Tuning a nanobody against a cytoplasmic protein from Bacillales

The target, a Bacillales cytoplasmic protein or one domain of it: MSTDTLERLYQLIAEKLVEIIPDEWKKIYLYAEILSDSRTIYFYYESQTLNRLVYSHNIPETYEVEESIYNDMLSELGQYFDALHAESKKISLEDWSSLTMYLDNTGKFSIDFDYKGKYKLGLGLQKVVWKYEVLGIYPSDEYYQKKLDDYLKNQEHN

The starting nanobody, numbered straight along its chain: QVQLVESGGGLVQPGGSLRLSCAASRSISSFLYMGWYRQAPGKERESVASHNRNGVKVYADSVKGRFTISRDNAKNTVYLQMNSLKPEDTAVYYCTTLESPYFRRSWGQGTQVTVSS

The two are predicted to dock like this:
Amino acid sequence: MSTDTLERLYQLIAEKLVEIIPDEWKKIYLYAEILSDSRTIYFYYESQTLNRLVYSHNIPETYEVEESIYNDMLSELGQYFDALHAESKKISLEDWSSLTMYLDNTGKFSIDFDYKGKYKLGLGLQKVVWKYEVLGIYPSDEYYQKKLDDYLKNQEHN
Amino acid sequence: QVQLVESGGGLVQPGGSLRLSCAASRSISSFLYMGWYRQAPGKERESVASHNRNGVKVYADSVKGRFTISRDNAKNTVYLQMNSLKPEDTAVYYCTTLESPYFRRSWGQGTQVTVSS
Repeated sequence: MSTDTLERLYQLIAEKLVEIIPDEWKKIYLYAEILSDSRTIYFYYESQTLNRLVYSHNIPETYEVEESIYNDMLSELGQYFDALHAESKKISLEDWSSLTMYLDNTGKFSIDFDYKGKYKLGLGLQKVVWKYEVLGIYPSDEYYQKKLDDYLKNQEHN
Repeated sequence: QVQLVESGGGLVQPGGSLRLSCAASRSISSFLYMGWYRQAPGKERESVASHNRNGVKVYADSVKGRFTISRDNAKNTVYLQMNSLKPEDTAVYYCTTLESPYFRRSWGQGTQVTVSS
């Protein structure tokens, strides 16, 4: 029941990501957060042709893709994550609030589920922490540098 | 399994032009990508240009403005027009495709491009 459904959803997610990204890529780093009244989905990928990391929401500007087309594809991706969350809930006593997905260009993927609310930090800090921990990107803004440093210091004492 | 056959490589002087061709054994209109990679001696293979199913073309910064990717669906062929060639463009050029559903990647045998005076 659940295992075949999960595998199908992972396949649909991977295929949708290939459709959304109009470029050759090496690795995708995706954040998904599914809450009762909202969802947040974004990703970064290593463009092989541009030879840099590209933020998903910059795809329309970077490649001159219509924003409405991109937004429709992103919405379809979101629906697969909604389904993934619902199916996961059927199987587990604890449901995840967010996940990090890694996918490389050989089709190998992995998912780190967050059941403990690690990224329930508020909008600005959540993404800053995720980008640092997943991508190694330190924020350029002094306010968020301090917030990140404080966050990391607190994790060391926990 | 799709077969890809490159042609059009050769020796050319700096500033010269070459046109690479990649003929596919079946219809190219359904491929997710068709594109060109290159590999210089001692370096990793790098993406040079790609043309996705939706008509989006992407170029490496090092070739933008000098190289043009195009395709002819009737001939199942992808082209790379290479103008203003530089010694740094010397490499083996490979045609590649990516297919769905299984994300199967296919490669041609490669064609040598040498830019030398």

All structures and binding effects here are computed predictions, and none has been measured.

1. Is Y to S at position 33 likely to make the binder stickier? In CDR1, Y33 hydrogen-bonds to the backbone of target I21 and D23 and rests against P22, D23 and E24. Result: Yes, likely stickier. S33 trades those contacts for a hydrogen bond to target E24. A small polar side chain may fit beside this acidic loop more easily than a ring. This candidate becomes the parent.

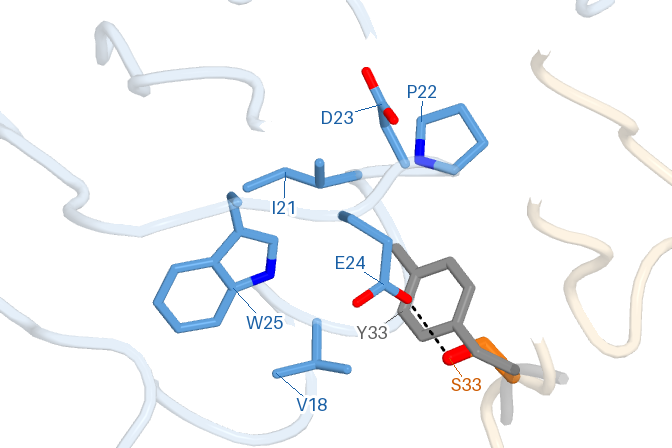
Y to S at position 33 beside target I21 to E24, with the old side chain gray, the new one orange and target residues blue. Each close-up shows one of several predicted models, with close polar atoms joined by dashes; the description keeps to bonds found in a majority of the models.

2. N to F at position 52 with R to S at position 53: good or bad for binding? Both are in CDR2, where N52 lies against target P22 and R53 now has no lasting contact. Result: Bad; predicted binding drops sharply. No reliable pose emerges, so contacts cannot explain the loss or assign it to either swap.

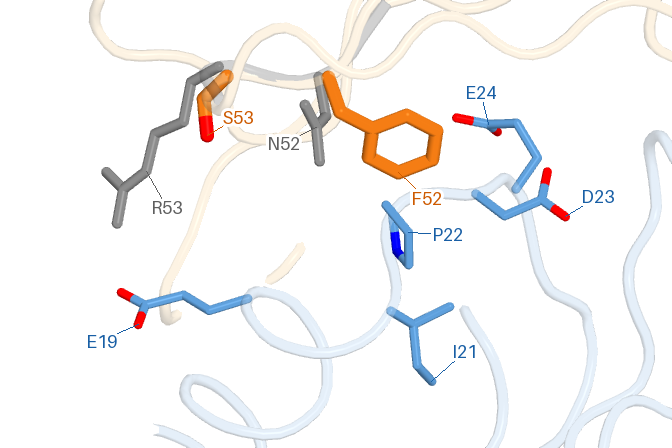
N to F at position 52 and R to S at position 53, overlaid on the parent's pose near target E19 and P22.

3. Should we expect N to V at position 52 and F to I at position 103 to change binding? N52 touches target P22, while F103 in CDR3 sits against target A14, E15, V18 and G107. Result: Yes, much for the worse, as modelled. The binder finds no convincing placement. Both new side chains branch near the backbone and may fit poorly, but either could be responsible.

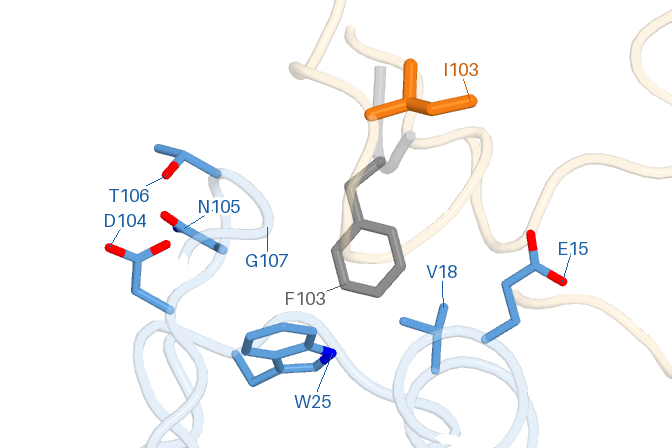
F to I at position 103, overlaid on the parent's pose near target E15, V18 and G107.

4. Would L to D at position 32 and N to M at position 52 tighten the grip? L32 grazes target V18, and N52 rests on target P22. Result: No, the grip is likely looser. M52 reaches target D23 too, and D32 still only grazes V18. Framework residue Y37 loses its packing on target E24 and its hydrogen bond to Q48, while F103 leaves target A14 and gains N105. An aspartate may be unwelcome on this acidic surface, though the swaps are not separated.

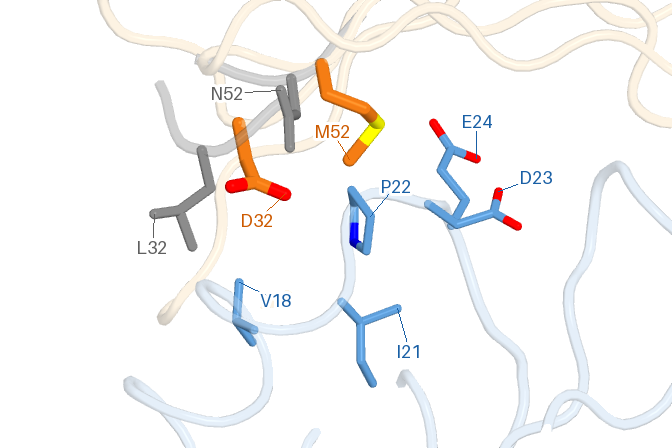
L to D at position 32 and N to M at position 52, with target V18, P22 and D23.

5. Are L to Y at position 32 and K to T at position 57 a good idea? L32 only brushes target V18, and K57 in CDR2 has no consistent partner. Result: Good idea; predicted affinity rises. Y32 settles against V18, while T57 makes no steady contact. The ring plausibly covers the hydrophobic valine better, although the gain belongs to the pair. Both swaps join the parent.

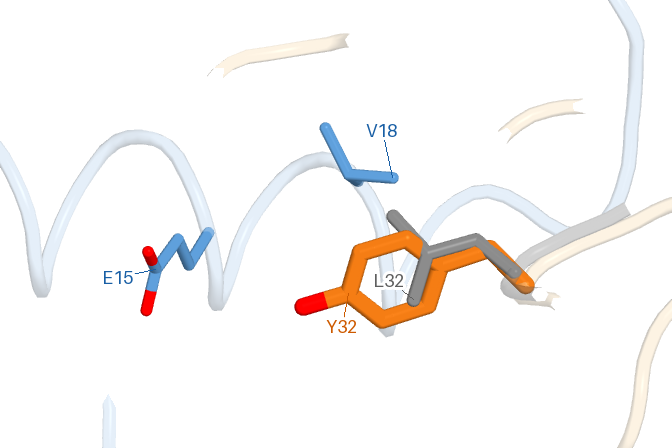
L to Y at position 32, next to target E15 and V18.

6. Do Y to R at position 32 and Y to L at position 59 leave binding intact? Y32 leans on target V18, and Y59 in CDR2 skims target T49 and L50. Result: No, they are expected to weaken it. The new residues keep those contacts, but binder Y102 comes away from target Q11. Valine may prefer an aromatic neighbor to a charged one, though the contacts say little about the cause.

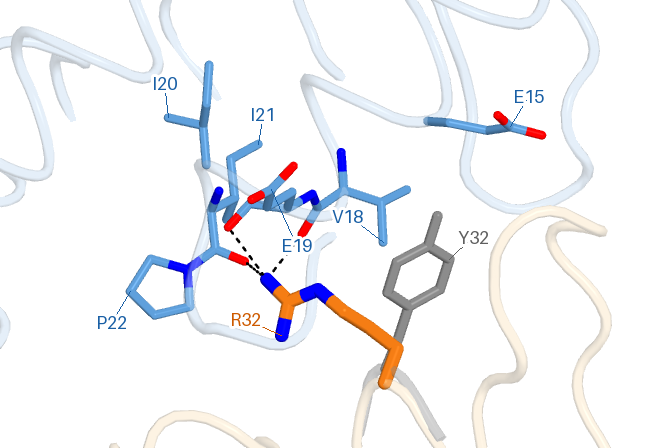
Y to R at position 32, near target E15, V18 and E19.

7. Is the binder likely to stick better with R to S at position 53 and V to P at position 58? R53 has marginal contact with target E19, while V58 in CDR2 nestles among target D23, T49, L50 and Y63. Result: No, likely far less sticky. There is no trustworthy pose. Proline could distort the backbone at a well-packed site, but S53 also appears in candidate 2, so it is a suspect too.

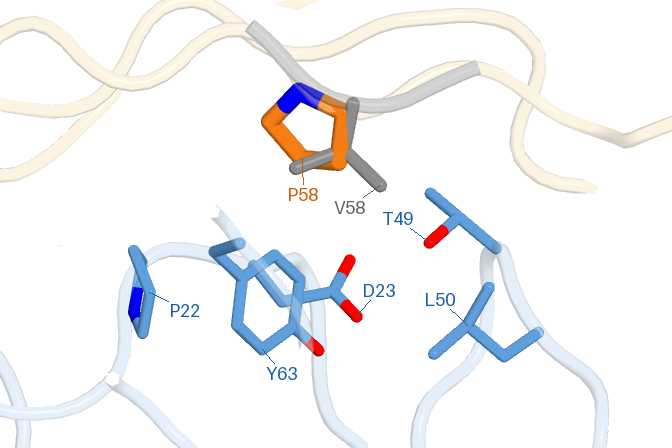
V to P at position 58, with target D23, T49, L50 and Y63.

8. L to P at position 98 plus R to E at position 105: helpful or harmful? In CDR3, L98 just reaches target V18, and R105 forms a salt bridge with target E24. Result: Harmful; computed binding falls steeply. No dependable complex forms. E105 would face a like charge, and proline may reshape the loop, so either could contribute.

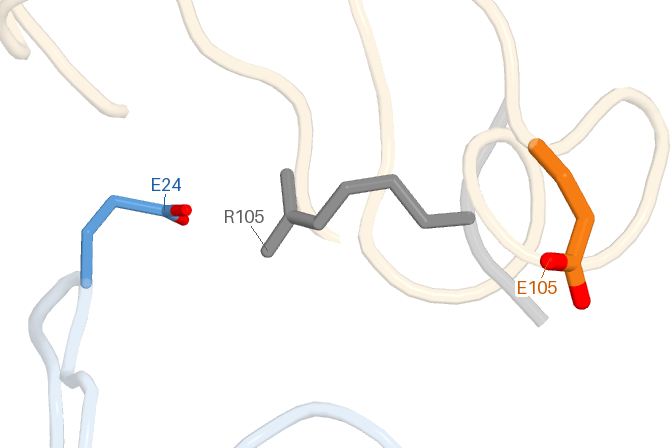
R to E at position 105, overlaid on the parent's pose beside target E24.

9. Should we expect S to N at position 33 to alter binding? S33 hydrogen-bonds to target E24. Result: No, predicted binding is about the same. N33 bonds to the backbone of target D23 instead, and at target Q11 a backbone hydrogen bond from binder P101 replaces packing by Y102. Either small polar residue seems to serve, and the parent keeps serine.

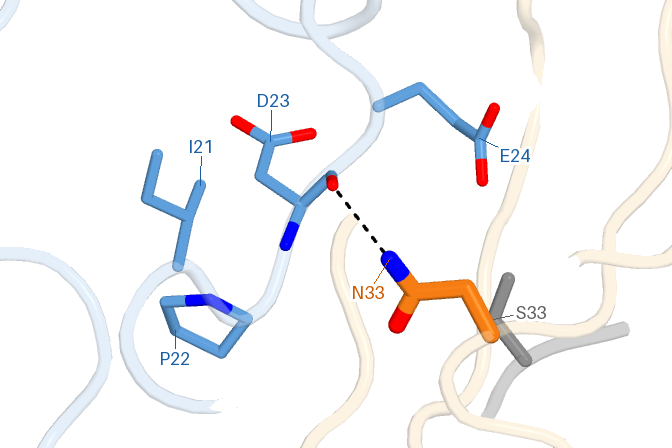
S to N at position 33, beside target D23 and E24.

10. Is R to H at position 105 likely to make the binder stickier? R105 pairs its positive charge with target E24. Result: No, likely less sticky. H105 still hydrogen-bonds to E24, but the salt bridge is gone. Histidine is shorter and mostly neutral, so this single swap suggests that arginine's charge and reach matter.

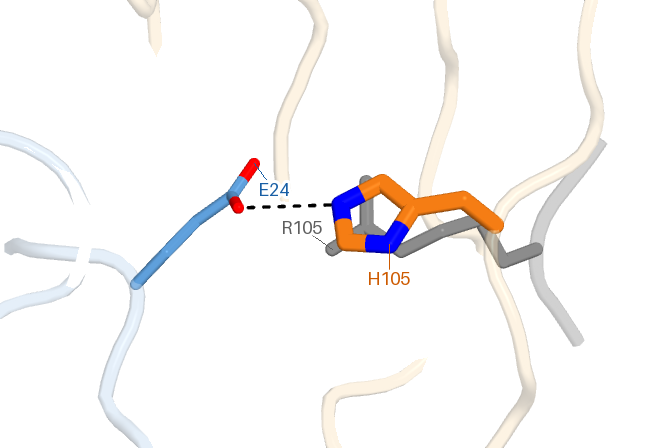
R to H at position 105 beside target E24, with the parent overlaid on the new pose.

11. V to I at position 58: good idea or bad? V58 fits against target D23, T49, L50 and Y63. Result: Bad idea; modelled binding drops. I58 keeps T49 and Y63 but loses D23 and L50. The site appears snug enough that one extra carbon spoils the fit.

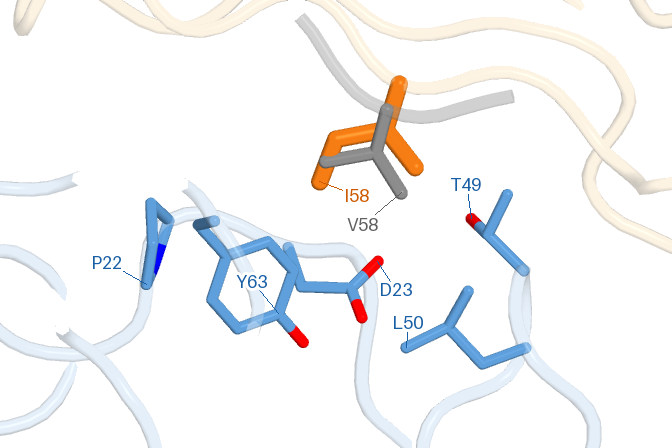
V to I at position 58, among target D23, T49, L50 and Y63.

12. Will Y to F at position 32 and V to I at position 56 shift binding? Y32 touches target V18, and V56 in CDR2 lies against target P22 and Y63. Result: They are predicted to leave it roughly intact. F32 stays on V18 and I56 adds target V65, while binder F103 loses target W25. The tyrosine hydroxyl looks dispensable in this parent, and position 56 seems to have spare room. Neither swap is kept.

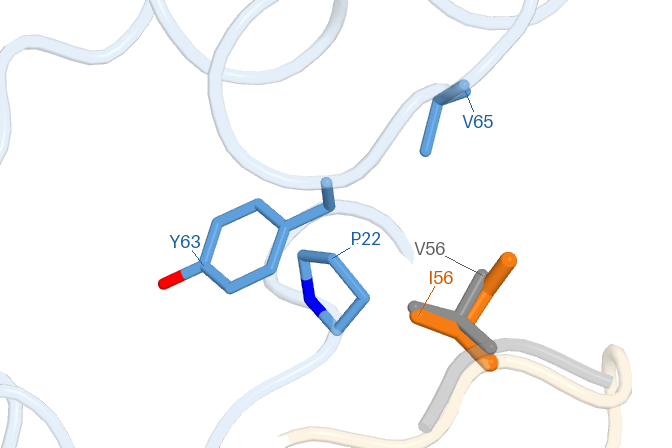
V to I at position 56, with target P22, Y63 and V65.

13. Could P to L at position 101 and R to D at position 104 strengthen the hold? Both are in CDR3, where P101 grazes target E15 and R104 has no stable contact. Result: Yes, the hold is likely stronger. L101 lies along target E15, V18 and E19, while D104 has no steady partner. Binder Y32 moves from V18 to hydrogen-bond with E19's backbone, Y102 meets E15, and Y37 packs against target Q48, though S33 loses its bond to target E24. Leucine's fuller coverage of the helix may explain the gain, but D104 could help indirectly. This pair goes into the parent.

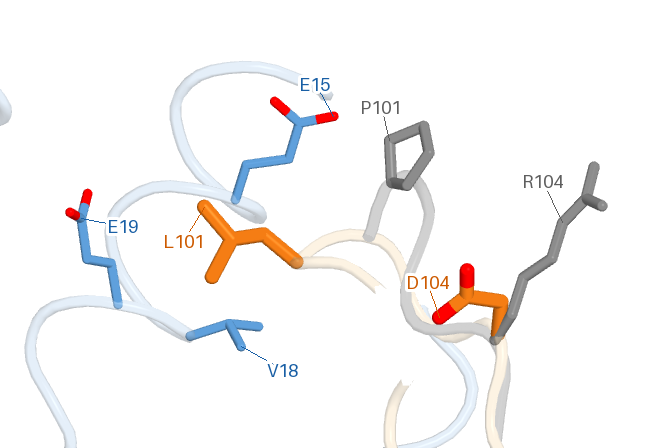
P to L at position 101 and R to D at position 104 near target E15, V18 and E19, with the parent overlaid on the new pose.

14. N to F at position 52 with F to L at position 103: a good move or a bad one? N52 now only skims target P22. F103 occupies a patch formed by target A14, V18, W25, L103, N105, T106 and G107. Result: Neither, really; predicted binding holds steady. F52 rests on P22 and D23, and the binder's L103 keeps only V18, W25 and N105. Binder Y32 gains contact with target V18 and E19, while Y37 stops packing on target Q48. Gains and losses may cancel, and the parent stays.

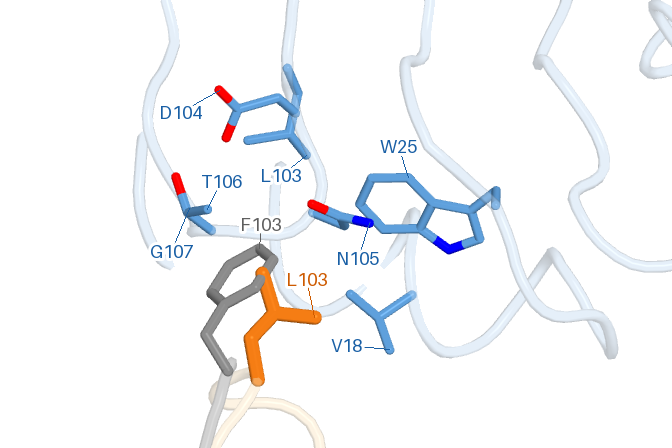
F to L at position 103, near target V18, W25 and N105.

15. Should we expect N to F at position 52, on its own, to change binding? The parent's N52 lightly touches target P22. Result: No, computed binding is essentially intact. F52 again covers P22 and D23, and Y32 makes the same new contacts, without a net benefit, so N52 stays. In hindsight, F103's swap to leucine costs little in candidate 14. Suspicion for candidate 2 also shifts toward S53, although its parent differs.

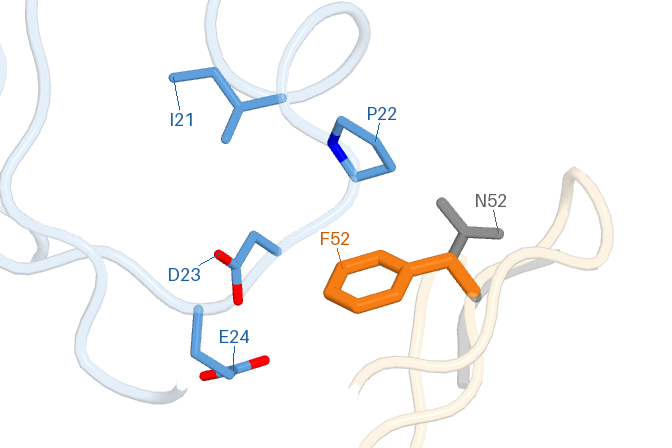
N to F at position 52 alone, beside target P22 and D23.

16. Are L to R at position 98 and F to L at position 103 likely to add stickiness? L98 brushes target V18, and F103 fills the patch around target V18, W25 and G107. Result: No, the binder is likely less sticky. R98 remains marginal, the binder's L103 touches only V18 and W25, and Y37 again loses its packing on target Q48. Since leucine at 103 is tolerated in candidate 14, the charge at 98 is the likelier problem, though it is not tested alone.

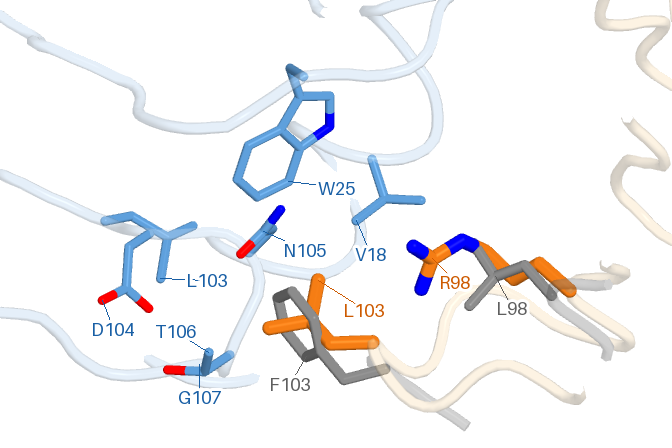
L to R at position 98 and F to L at position 103, with target V18, W25 and N105.

The best design is candidate 13, predicted to bind far better than the start and in a well-defined pose. It carries L to Y at position 32, Y to S at 33, K to T at 57, P to L at 101 and R to D at 104.

Its sequence: QVQLVESGGGLVQPGGSLRLSCAASRSISSFYSMGWYRQAPGKERESVASHNRNGVTVYADSVKGRFTISRDNAKNTVYLQMNSLKPEDTAVYYCTTLESLYFDRSWGQGTQVTVSS

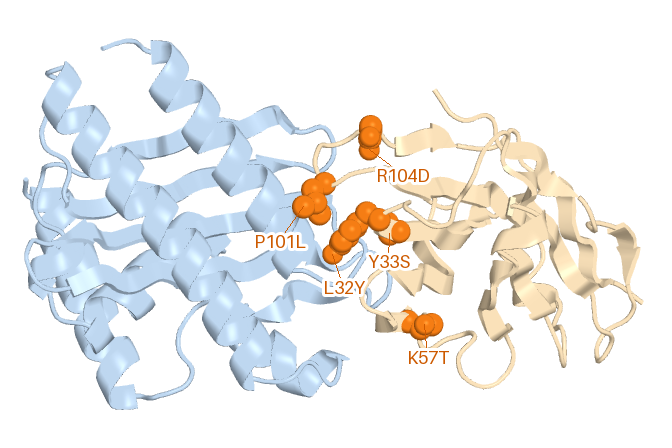
The final complex, with the target pale blue, the binder pale orange and side chains changed from the start as orange spheres.

What does this target want? Along its helix from A14 to E19, the predictions favor hydrophobic and aromatic cover from the binder: leucine at 101, tyrosine at 102, a ring at 32, and phenylalanine at 103, where leucine can be tolerated.

Around the target's acidic D23 and E24, they favor arginine at binder position 105 and a small polar residue at 33. Binder Y37 hydrogen-bonds to target E24 and Q48, and binder S47 to T49, though neither is varied. Target Y63 is met by valine at binder position 58, where size seems critical, and by valine or isoleucine at 56.

The predictions disfavor histidine at binder position 105 and isoleucine at 58. On evidence from paired swaps only, they also warn against charges at 32 or 98, proline at 58 or 98, serine at 53 and glutamate at 105. Extra contact alone, as with phenylalanine at 52, need not improve predicted binding.